Interviewer: This site mixes greasy methionines and aromatic rings with histidines, charges and exposed loop backbone. How does an antibody satisfy both kinds of chemistry? The target is acyl-coenzyme A thioesterase 13 isoform X2, from Schizophora.

Target sequence: MFKVTGGGDGRCIGEFRVAKSHLNAAGTLHGGFIATIVDHVTSYALMSTDSHPGTSVDLRVSYMSPAKESDDVIVDATTLKVGKSLAFIDCVLRKKSDGTIIAKGGQTKYVNFKK

Starting antibody Fv: VH: EVQLVQSGRGLVRPGGSLRLSCAASGFTFSDYGMSWVRQGPGMGLEWVSTIGAISDFTYYVDSVKGRFTISRDNSKDTLFLHMTSLRAEDTAVYYCAKALIPSTFTQDYESWGQGTLVTVSS VL: DIVMTQSPSTLSASVGDRVTITCRASQSIWEFLAWYQQKPGKAPKLLMYKADNLHTGVPSRFSGSGSGTEFTLTISSLQTDDFATYYCQKTYYPPYTFGPGTKVEIK

Structure prediction before any mutation:
């Protein structure tokens, strides 16, 4: 389960432990699940500003290292910019044990909605 | 058609533990986030915890963090709340609730269980 | 954390009255507000979602308005079935905080 452990001011930090249900057929953390985490945590980071949560324009994930069942993963998202129409948020997933980068990603969101 | 059937009442001493269950039917359980909402005697509604559709995310109100664990078994269409280190102020009716919109951050509760009374008393 | 408040805490009204209940958020929650009705001993029922959308099966005498920090629920002509407690709720991103409630009583 993903748990938020810190954040505010455009940042969201949390962690989860890799469970069997999160694995692909090769027994490593599923890339689609990672994308879901990136989407969720970057959106949560944006909501810690005074911005509308918006609509996804793009979602980016670069997969760098595998993670396995029972690994603890730290997820750290930071809002880079909130413009009039677009917001930009970055995200990094790391193994808690040694800091190895599992994935880097981010999201661009359309945020121009009436208050 | 949508039904959320909860476990029966619980009486527990302070420091004790209890596990609540909520059996779902009439919808694709694995598509929806699920929540627990409680209501103390004569009190308003208090959101307690939320779990994402595929157990991807869990969130808790600050007063229960570290003591309560939300979980689900999508193969049995069942939601759970494991409560430990219970206190008198946890005394409430606990409702399970189904989100209106599948697989989102949005928790508008369209369907509710019948409620389970939990009494924490010495 | 965002604090939700409601006014009035208690409202006395007669059948046929127009009733307006206000919910305020301490910071903007945009359109992400729901309204619930609860009768004693019963689970809450969803009335409105996204501030102004009527939930399926809810009578058309109920309406919602507002965005940002101030929201209203209006019952255009109060019926006997409408004497209940009404809660607002912030619905997007945790915590999914409820307001303290407004009790609508018979005058």
């Amino acid at each position: 389960m993903f748990k938020v452990t810190g954040g505010g001011d455009g940042r969201c930090i949390g962690e989860f432990r890799v469970a069997k249900s999160h694995l692909n057929a090769a027994g490593t953390l599923h890339g689609g699940f990672i994308a879901t985490i990136v989407d969720h945590v970057t959106s949560y980071a944006l909501m810690s500003t005074d911005s509308h949560p918006g609509t996804s324009v793009d979602l980016r994930v670069s997969y760098m290292s595998p993670a396995k069942e029972s690994d603890d993963v730290i997820v750290d998202a930071t809002t880079l910019k909130v413009g009039k129409s677009l917001a930009f948020i970055d995200c990094v997933l790391r193994k808690k044990s040694d800091g190895t980068i599992i994935a880097k990603g981010g999201q661009t969101k359309y945020v121009n909605f009436k208050k | 058609e949508v039904q959320l059937v909860q476990s029966g009442r619980g009486l527990v001493r302070p420091g004790g533990s209890l596990r609540l269950s909520c059996a779902a039917s009439g919808f694709t359980f694995s598509d929806y986030g699920m929540s627990w909402v409680r209501q103390g005697p004569g009190m308003g509604l208090e959101w307690v915890s939320t779990i994402g559709a595929i157990s991807d995310f869990t969130y808790y109100v600050d007063s229960v963090k570290g003591r309560f664990t939300i979980s689900r078994d999508n193969s049995k269409d069942t939601l759970f709340l494991h409560m430990t280190s219970l206190r008198a102020e946890d005394t409430a009716v606990y409702y399970c609730a189904k989100a209106l919109i599948p697989s989102t951050f949005t928790q508008d509760y369209e369907s509710w269980g019948q409620g389970t009374l939990v009494t924490v008393s010495s | 954390d965002i604090v939700m408040t409601q006014s009035p805490s208690t409202l006395s009204a007669s059948v046929g009255d127009r009733v307006t209940i206000t919910c305020r958020a301490s910071q903007s929650i945009w359109e992400f507000l729901a309204w619930y009705q609860q009768k004693p001993g019963k689970a809450p029922k969803l009335l409105m979602y996204k501030a102004d959308n009527l939930h399926t099966g809810v009578p058309s005498r109920f309406s919602g308005s507002g965005s940002g920090t101030e929201f209203t629920l209006t019952i255009s002509s109060l019926q006997t079935d409408d004497f209940a407690t009404y809660y607002c709720q912030k619905t997007y991103y945790p915590p999914y905080t409820f307001g303290p409630g407004t009790k609508v009583e018979i005058k």

Designer: All structures and outcomes here are model predictions, untested by experiment. HC and LC mark the antibody's heavy and light chains, each numbered sequentially, and other residues belong to the target. Each round modifies the baseline, the best design so far.

Interviewer: What does LC Y93R do in CDR-L3?

Designer: It is predicted to strengthen binding. The tyrosine lay against helix residues S43, Y44 and M47, hydrogen bonding to the backbone of the first two. Arginine keeps M47, bonds to the backbone of M47 and T49, and forms a salt bridge with D50. The pose shifts too, bringing HC F105 onto Y44 and M47, so charge may be only part of the reason. This becomes the baseline.

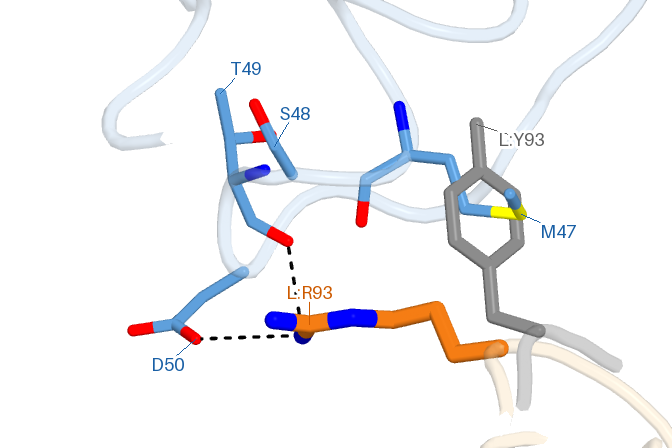
LC Y93R near target M47, T49 and D50, with the old side chain gray, the new one orange and target residues blue. Only one of the repeated predictions is pictured each time, with dashes for its possible hydrogen bonds; the text follows the consensus of the predictions, so the two can differ.

Interviewer: And LC Y92N next door?

Designer: That swap is expected to hurt. The ring rested on M47 and P53, whereas the small, polar asparagine only grazes M47, and the pose moves. Lost nonpolar contact is the likely cost, so tyrosine stays.

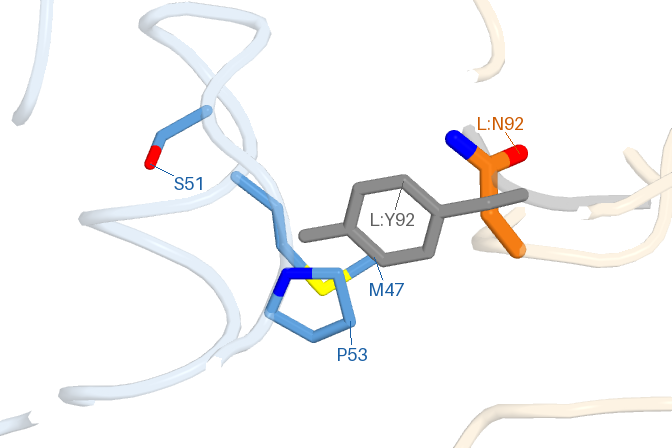
LC Y92N beside target M47, S51 and P53.

Interviewer: What about HC D56E, in CDR-H2, with LC R93Y?

Designer: The pair gives a poorer predicted binder and is dropped. Glutamate reaches F33 and T36, where aspartate only brushed F2. The restored tyrosine touches Y44 and M47 but lacks arginine's backbone bonds and salt bridge. With the pose also shifting, neither swap can be singled out.

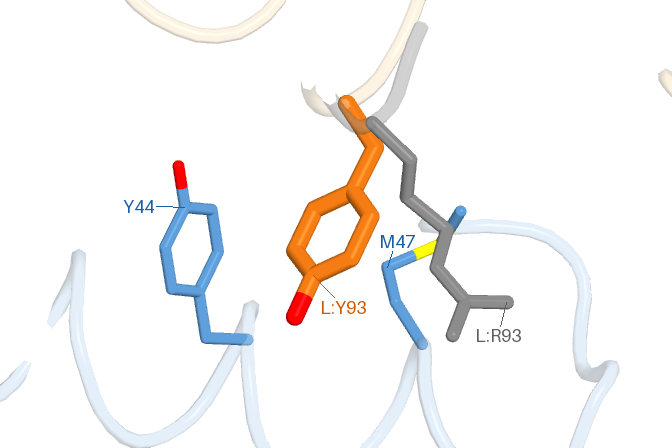
LC R93Y with target Y44 and M47.

Interviewer: How does LC Y92T fare?

Designer: It is computed to be unfavorable. Threonine hardly reaches M47 or P53, and LC R93 trades its salt bridge for a bond to the S51 backbone. As with asparagine, a short side chain seems unable to replace the ring, which we keep.

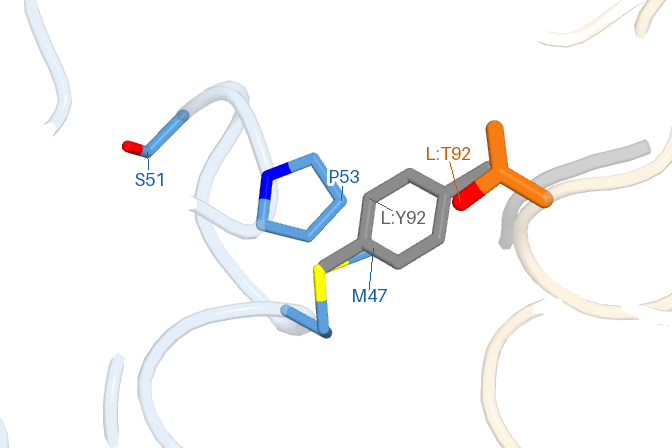
LC Y92T with target M47, S51 and P53.

Interviewer: Suppose we make LC S28F/R93M, in CDR-L1 and CDR-L3?

Designer: Predicted binding is about the same. Phenylalanine meets K115, as serine did. Methionine exchanges arginine's polar bonds for contact along S43, Y44 and M47, in a shifted pose. Gains and losses may cancel, and the baseline stands.

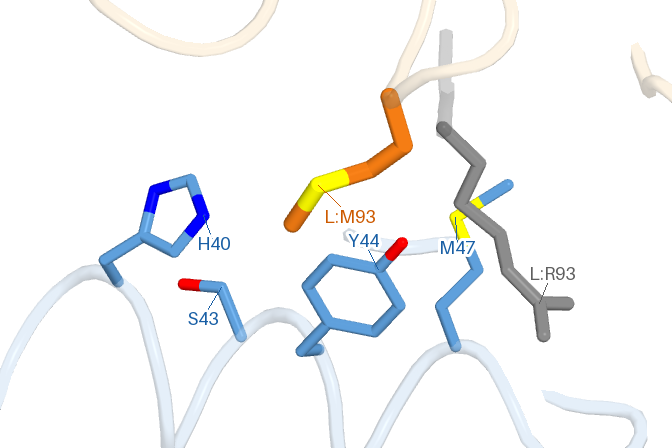
LC R93M with target H40, S43, Y44 and M47.

Interviewer: And HC D56I alone?

Designer: This makes a better predicted binder. Where aspartate scarcely met F2, isoleucine nestles among M1, F2, F16, F33 and I37, and its backbone hydrogen bonds to that of F2. HC I54 also gains F33 and T36. That greasy cluster plausibly suits a branched hydrocarbon better than a charge. LC R93 loses its salt bridge, but the swap is carried forward.

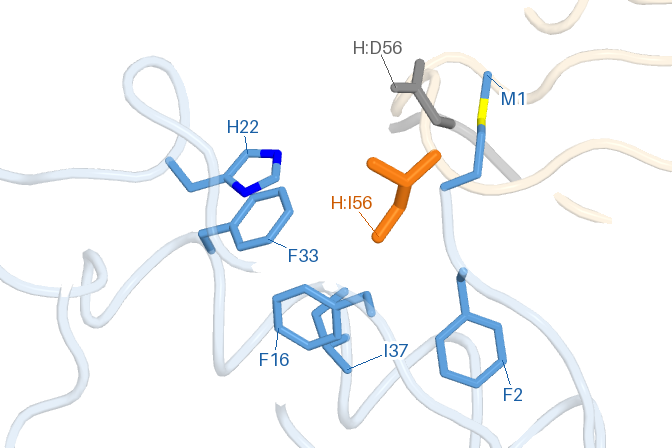
HC D56I among target M1, F2, F16, F33 and I37.

Interviewer: What happens with LC P94I in CDR-L3?

Designer: The prediction is essentially unchanged. Proline skims M47, and isoleucine skims Y44. The LC R93 salt bridge returns and nearby residues gain bonds to the target backbone, without a net benefit. Proline stays.

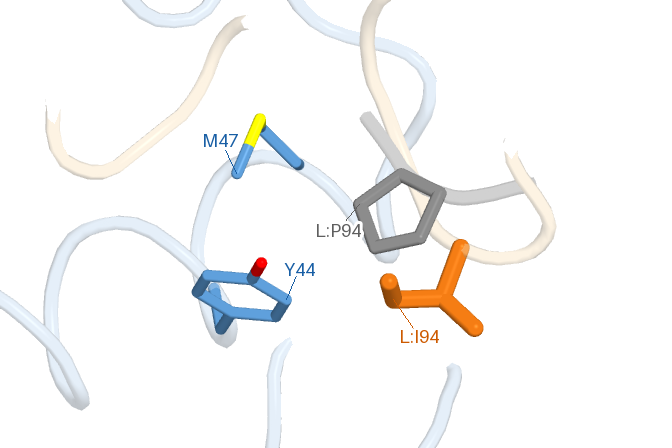
LC P94I near target Y44 and M47.

Interviewer: Take HC F57V with LC W30R.

Designer: They are predicted to weaken binding greatly. HC F57 covered F2, I37, H40 and V41, while LC W30 spread over S51, H52 and the tail from F113 to K115. The variant has no reliable pose, so its contacts are unknown. Removing two broad rings, and adding a positive charge near lysines, could explain it, but we cannot divide the blame. Both are discarded.

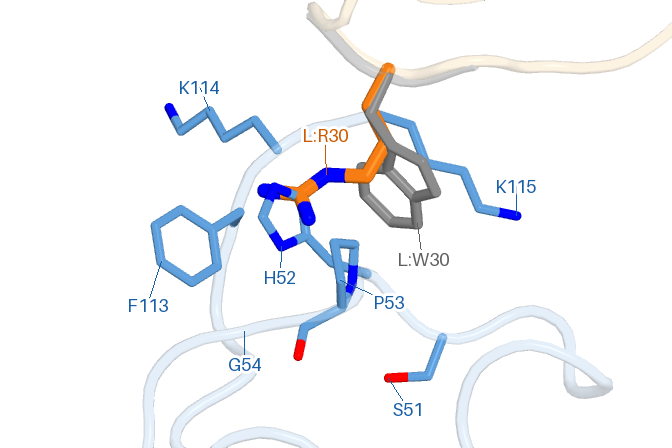
LC W30R overlaid on the earlier pose, with target S51, H52, F113, K114 and K115.

Interviewer: What of LC E31F in CDR-L1?

Designer: It is expected to hurt badly. Glutamate hydrogen bonded to H52, and phenylalanine can only lean against it. Other contacts with H40, V41 and K114 also go. The histidine apparently prefers a polar partner here, so glutamate remains.

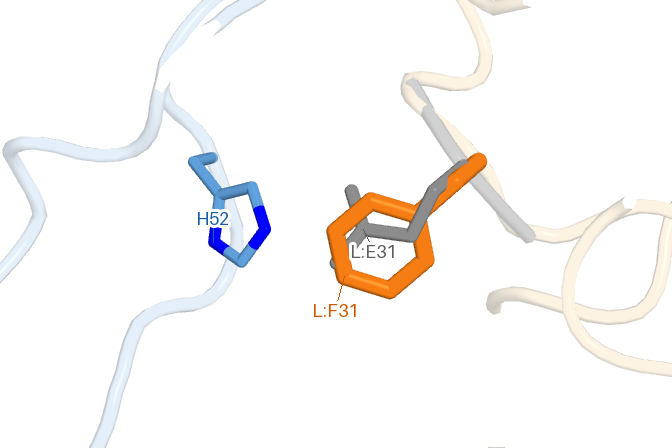
LC E31F beside target H52.

Interviewer: How about HC F57W?

Designer: The result is a poorer predicted binder. Tryptophan touches the same F2, I37, H40 and V41, but HC I54 loses T36 and HC I56 loses I37. The larger ring may displace its neighbors, and we keep phenylalanine.

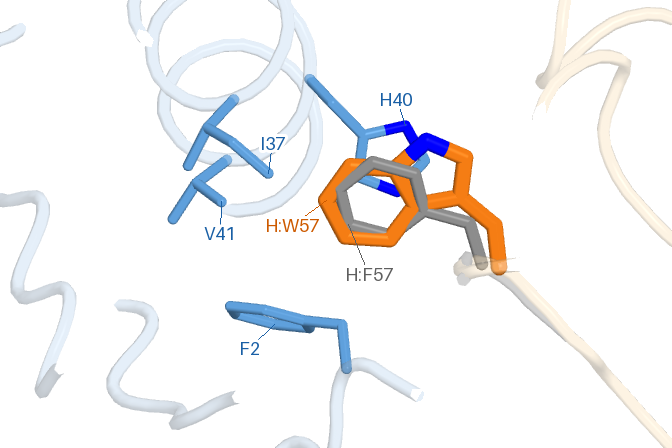
HC F57W against target F2, I37, H40 and V41.

Interviewer: And HC F105P, in CDR-H3, with LC Y92L?

Designer: That combination is computed to be strongly unfavorable. Proline retains Y44 and M47 but gives up H40 and S43, while leucine holds P53 without M47. HC Y59 and HC T104 also leave H40. Uncovering that histidine may matter, though the swaps are not tested separately. Neither is kept.

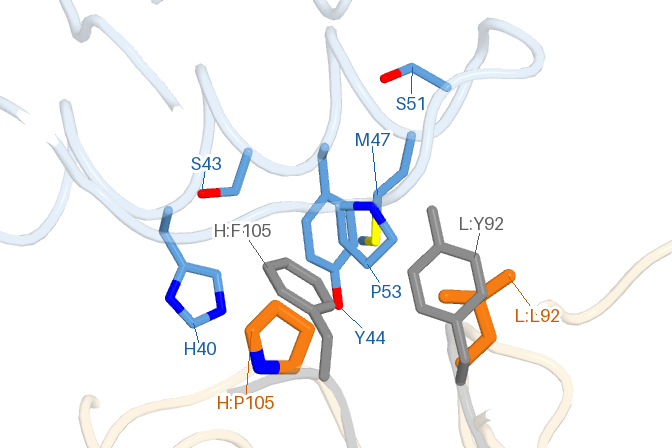
HC F105P and LC Y92L with target H40, S43, Y44, M47 and P53.

Interviewer: What comes of HC Y59R with LC F32Y?

Designer: Predicted binding weakens sharply, so the baseline holds. HC Y59 hydrogen bonded to H40 and lay against it and Y44, while arginine only glances off Y44. LC Y32 preserves the contacts with H52 and P53. That points toward the heavy chain swap, although the added hydroxyl could contribute.

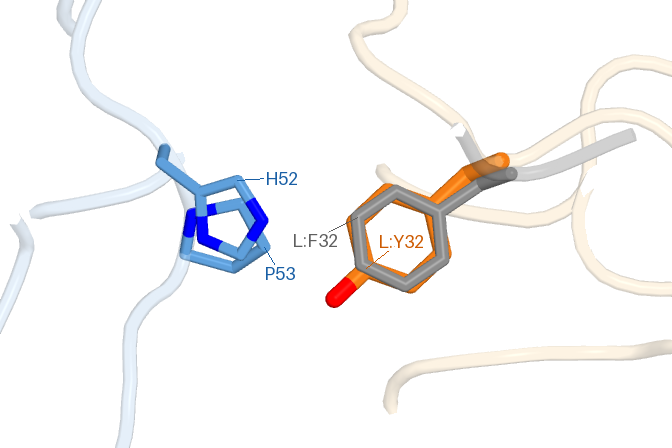
LC F32Y with target H52 and P53.

Interviewer: What does HC F57L do?

Designer: It is expected to hurt. Leucine leaves phenylalanine's partners for V4 and Y44, and HC I56 loses F16 and F33. Taken with tryptophan, this suggests that size and shape matter beyond greasiness. Phenylalanine stays.

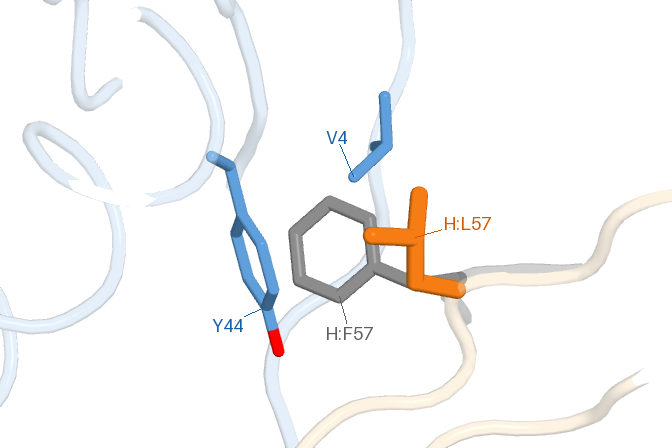
HC F57L near target V4 and Y44.

Interviewer: Consider HC T58A with LC R93F.

Designer: Together they are expected to help, and they enter the baseline. Alanine loosens threonine's contact with M1. Phenylalanine covers Y44 and M47, replacing an arginine that by now engages only M47 and its backbone. The ring may suit that surface, but tyrosine did worse than arginine on earlier baselines, and neither swap is isolated here.

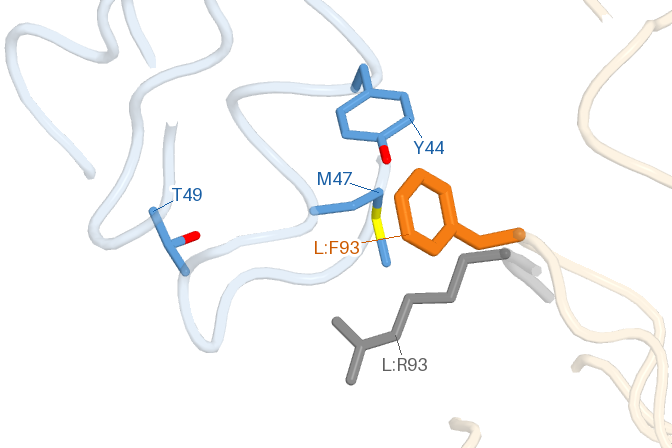
LC R93F with target Y44, M47 and T49.

Interviewer: And HC T106L with LC T91S, in CDR-H3 and CDR-L3?

Designer: The pair is computed to be favorable and is kept. Neither position touches the target consistently, before or after, so the contacts do not explain the gain.

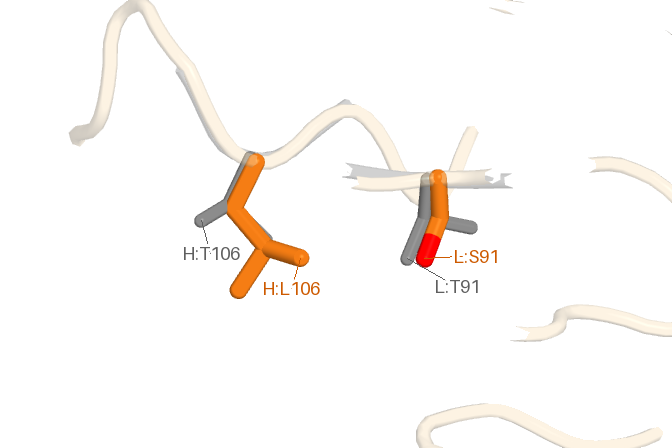
HC T106L and LC T91S, with no target residue close enough to show.

Interviewer: Which design comes out best overall?

Designer: The one carrying HC D56I/T58A/T106L and LC T91S/Y93F. It is a far better predicted binder than the start, with a confidently modelled interface.

Its sequence: VH: EVQLVQSGRGLVRPGGSLRLSCAASGFTFSDYGMSWVRQGPGMGLEWVSTIGAISIFAYYVDSVKGRFTISRDNSKDTLFLHMTSLRAEDTAVYYCAKALIPSTFLQDYESWGQGTLVTVSS VL: DIVMTQSPSTLSASVGDRVTITCRASQSIWEFLAWYQQKPGKAPKLLMYKADNLHTGVPSRFSGSGSGTEFTLTISSLQTDDFATYYCQKSYFPPYTFGPGTKVEIK

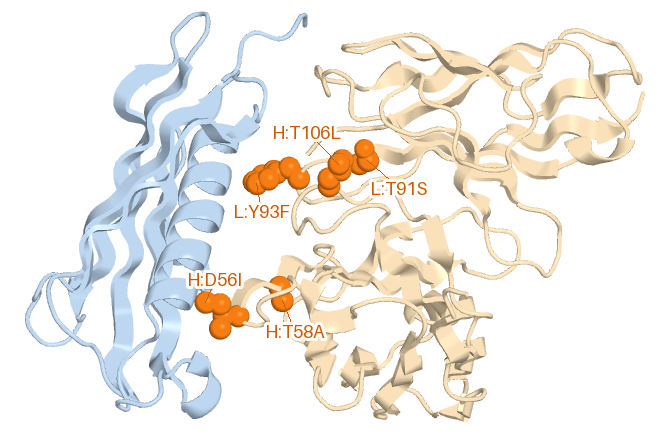
The final complex, with the target pale blue, the binder pale orange and side chains that differ from the start as orange spheres.

Interviewer: So what does this target want?

Designer: The predictions favor nonpolar coverage with well-placed hydrogen bonds. Use isoleucine at HC 56 for the cluster around F2 and F33, and phenylalanine at HC 57 against I37 and V41. Keep LC Y92 over M47 and P53, and LC E31 bonded to H52. Swaps made in pairs also suggest retaining HC Y59 and HC F105 around H40, and LC W30 against the tail. LC 93 is more permissive, with arginine or phenylalanine favored in different settings.

Avoid an acid at HC 56, leucine or tryptophan at HC 57, short polar side chains at LC 92, and replacing the hydrogen bond to H52 with a greasy ring.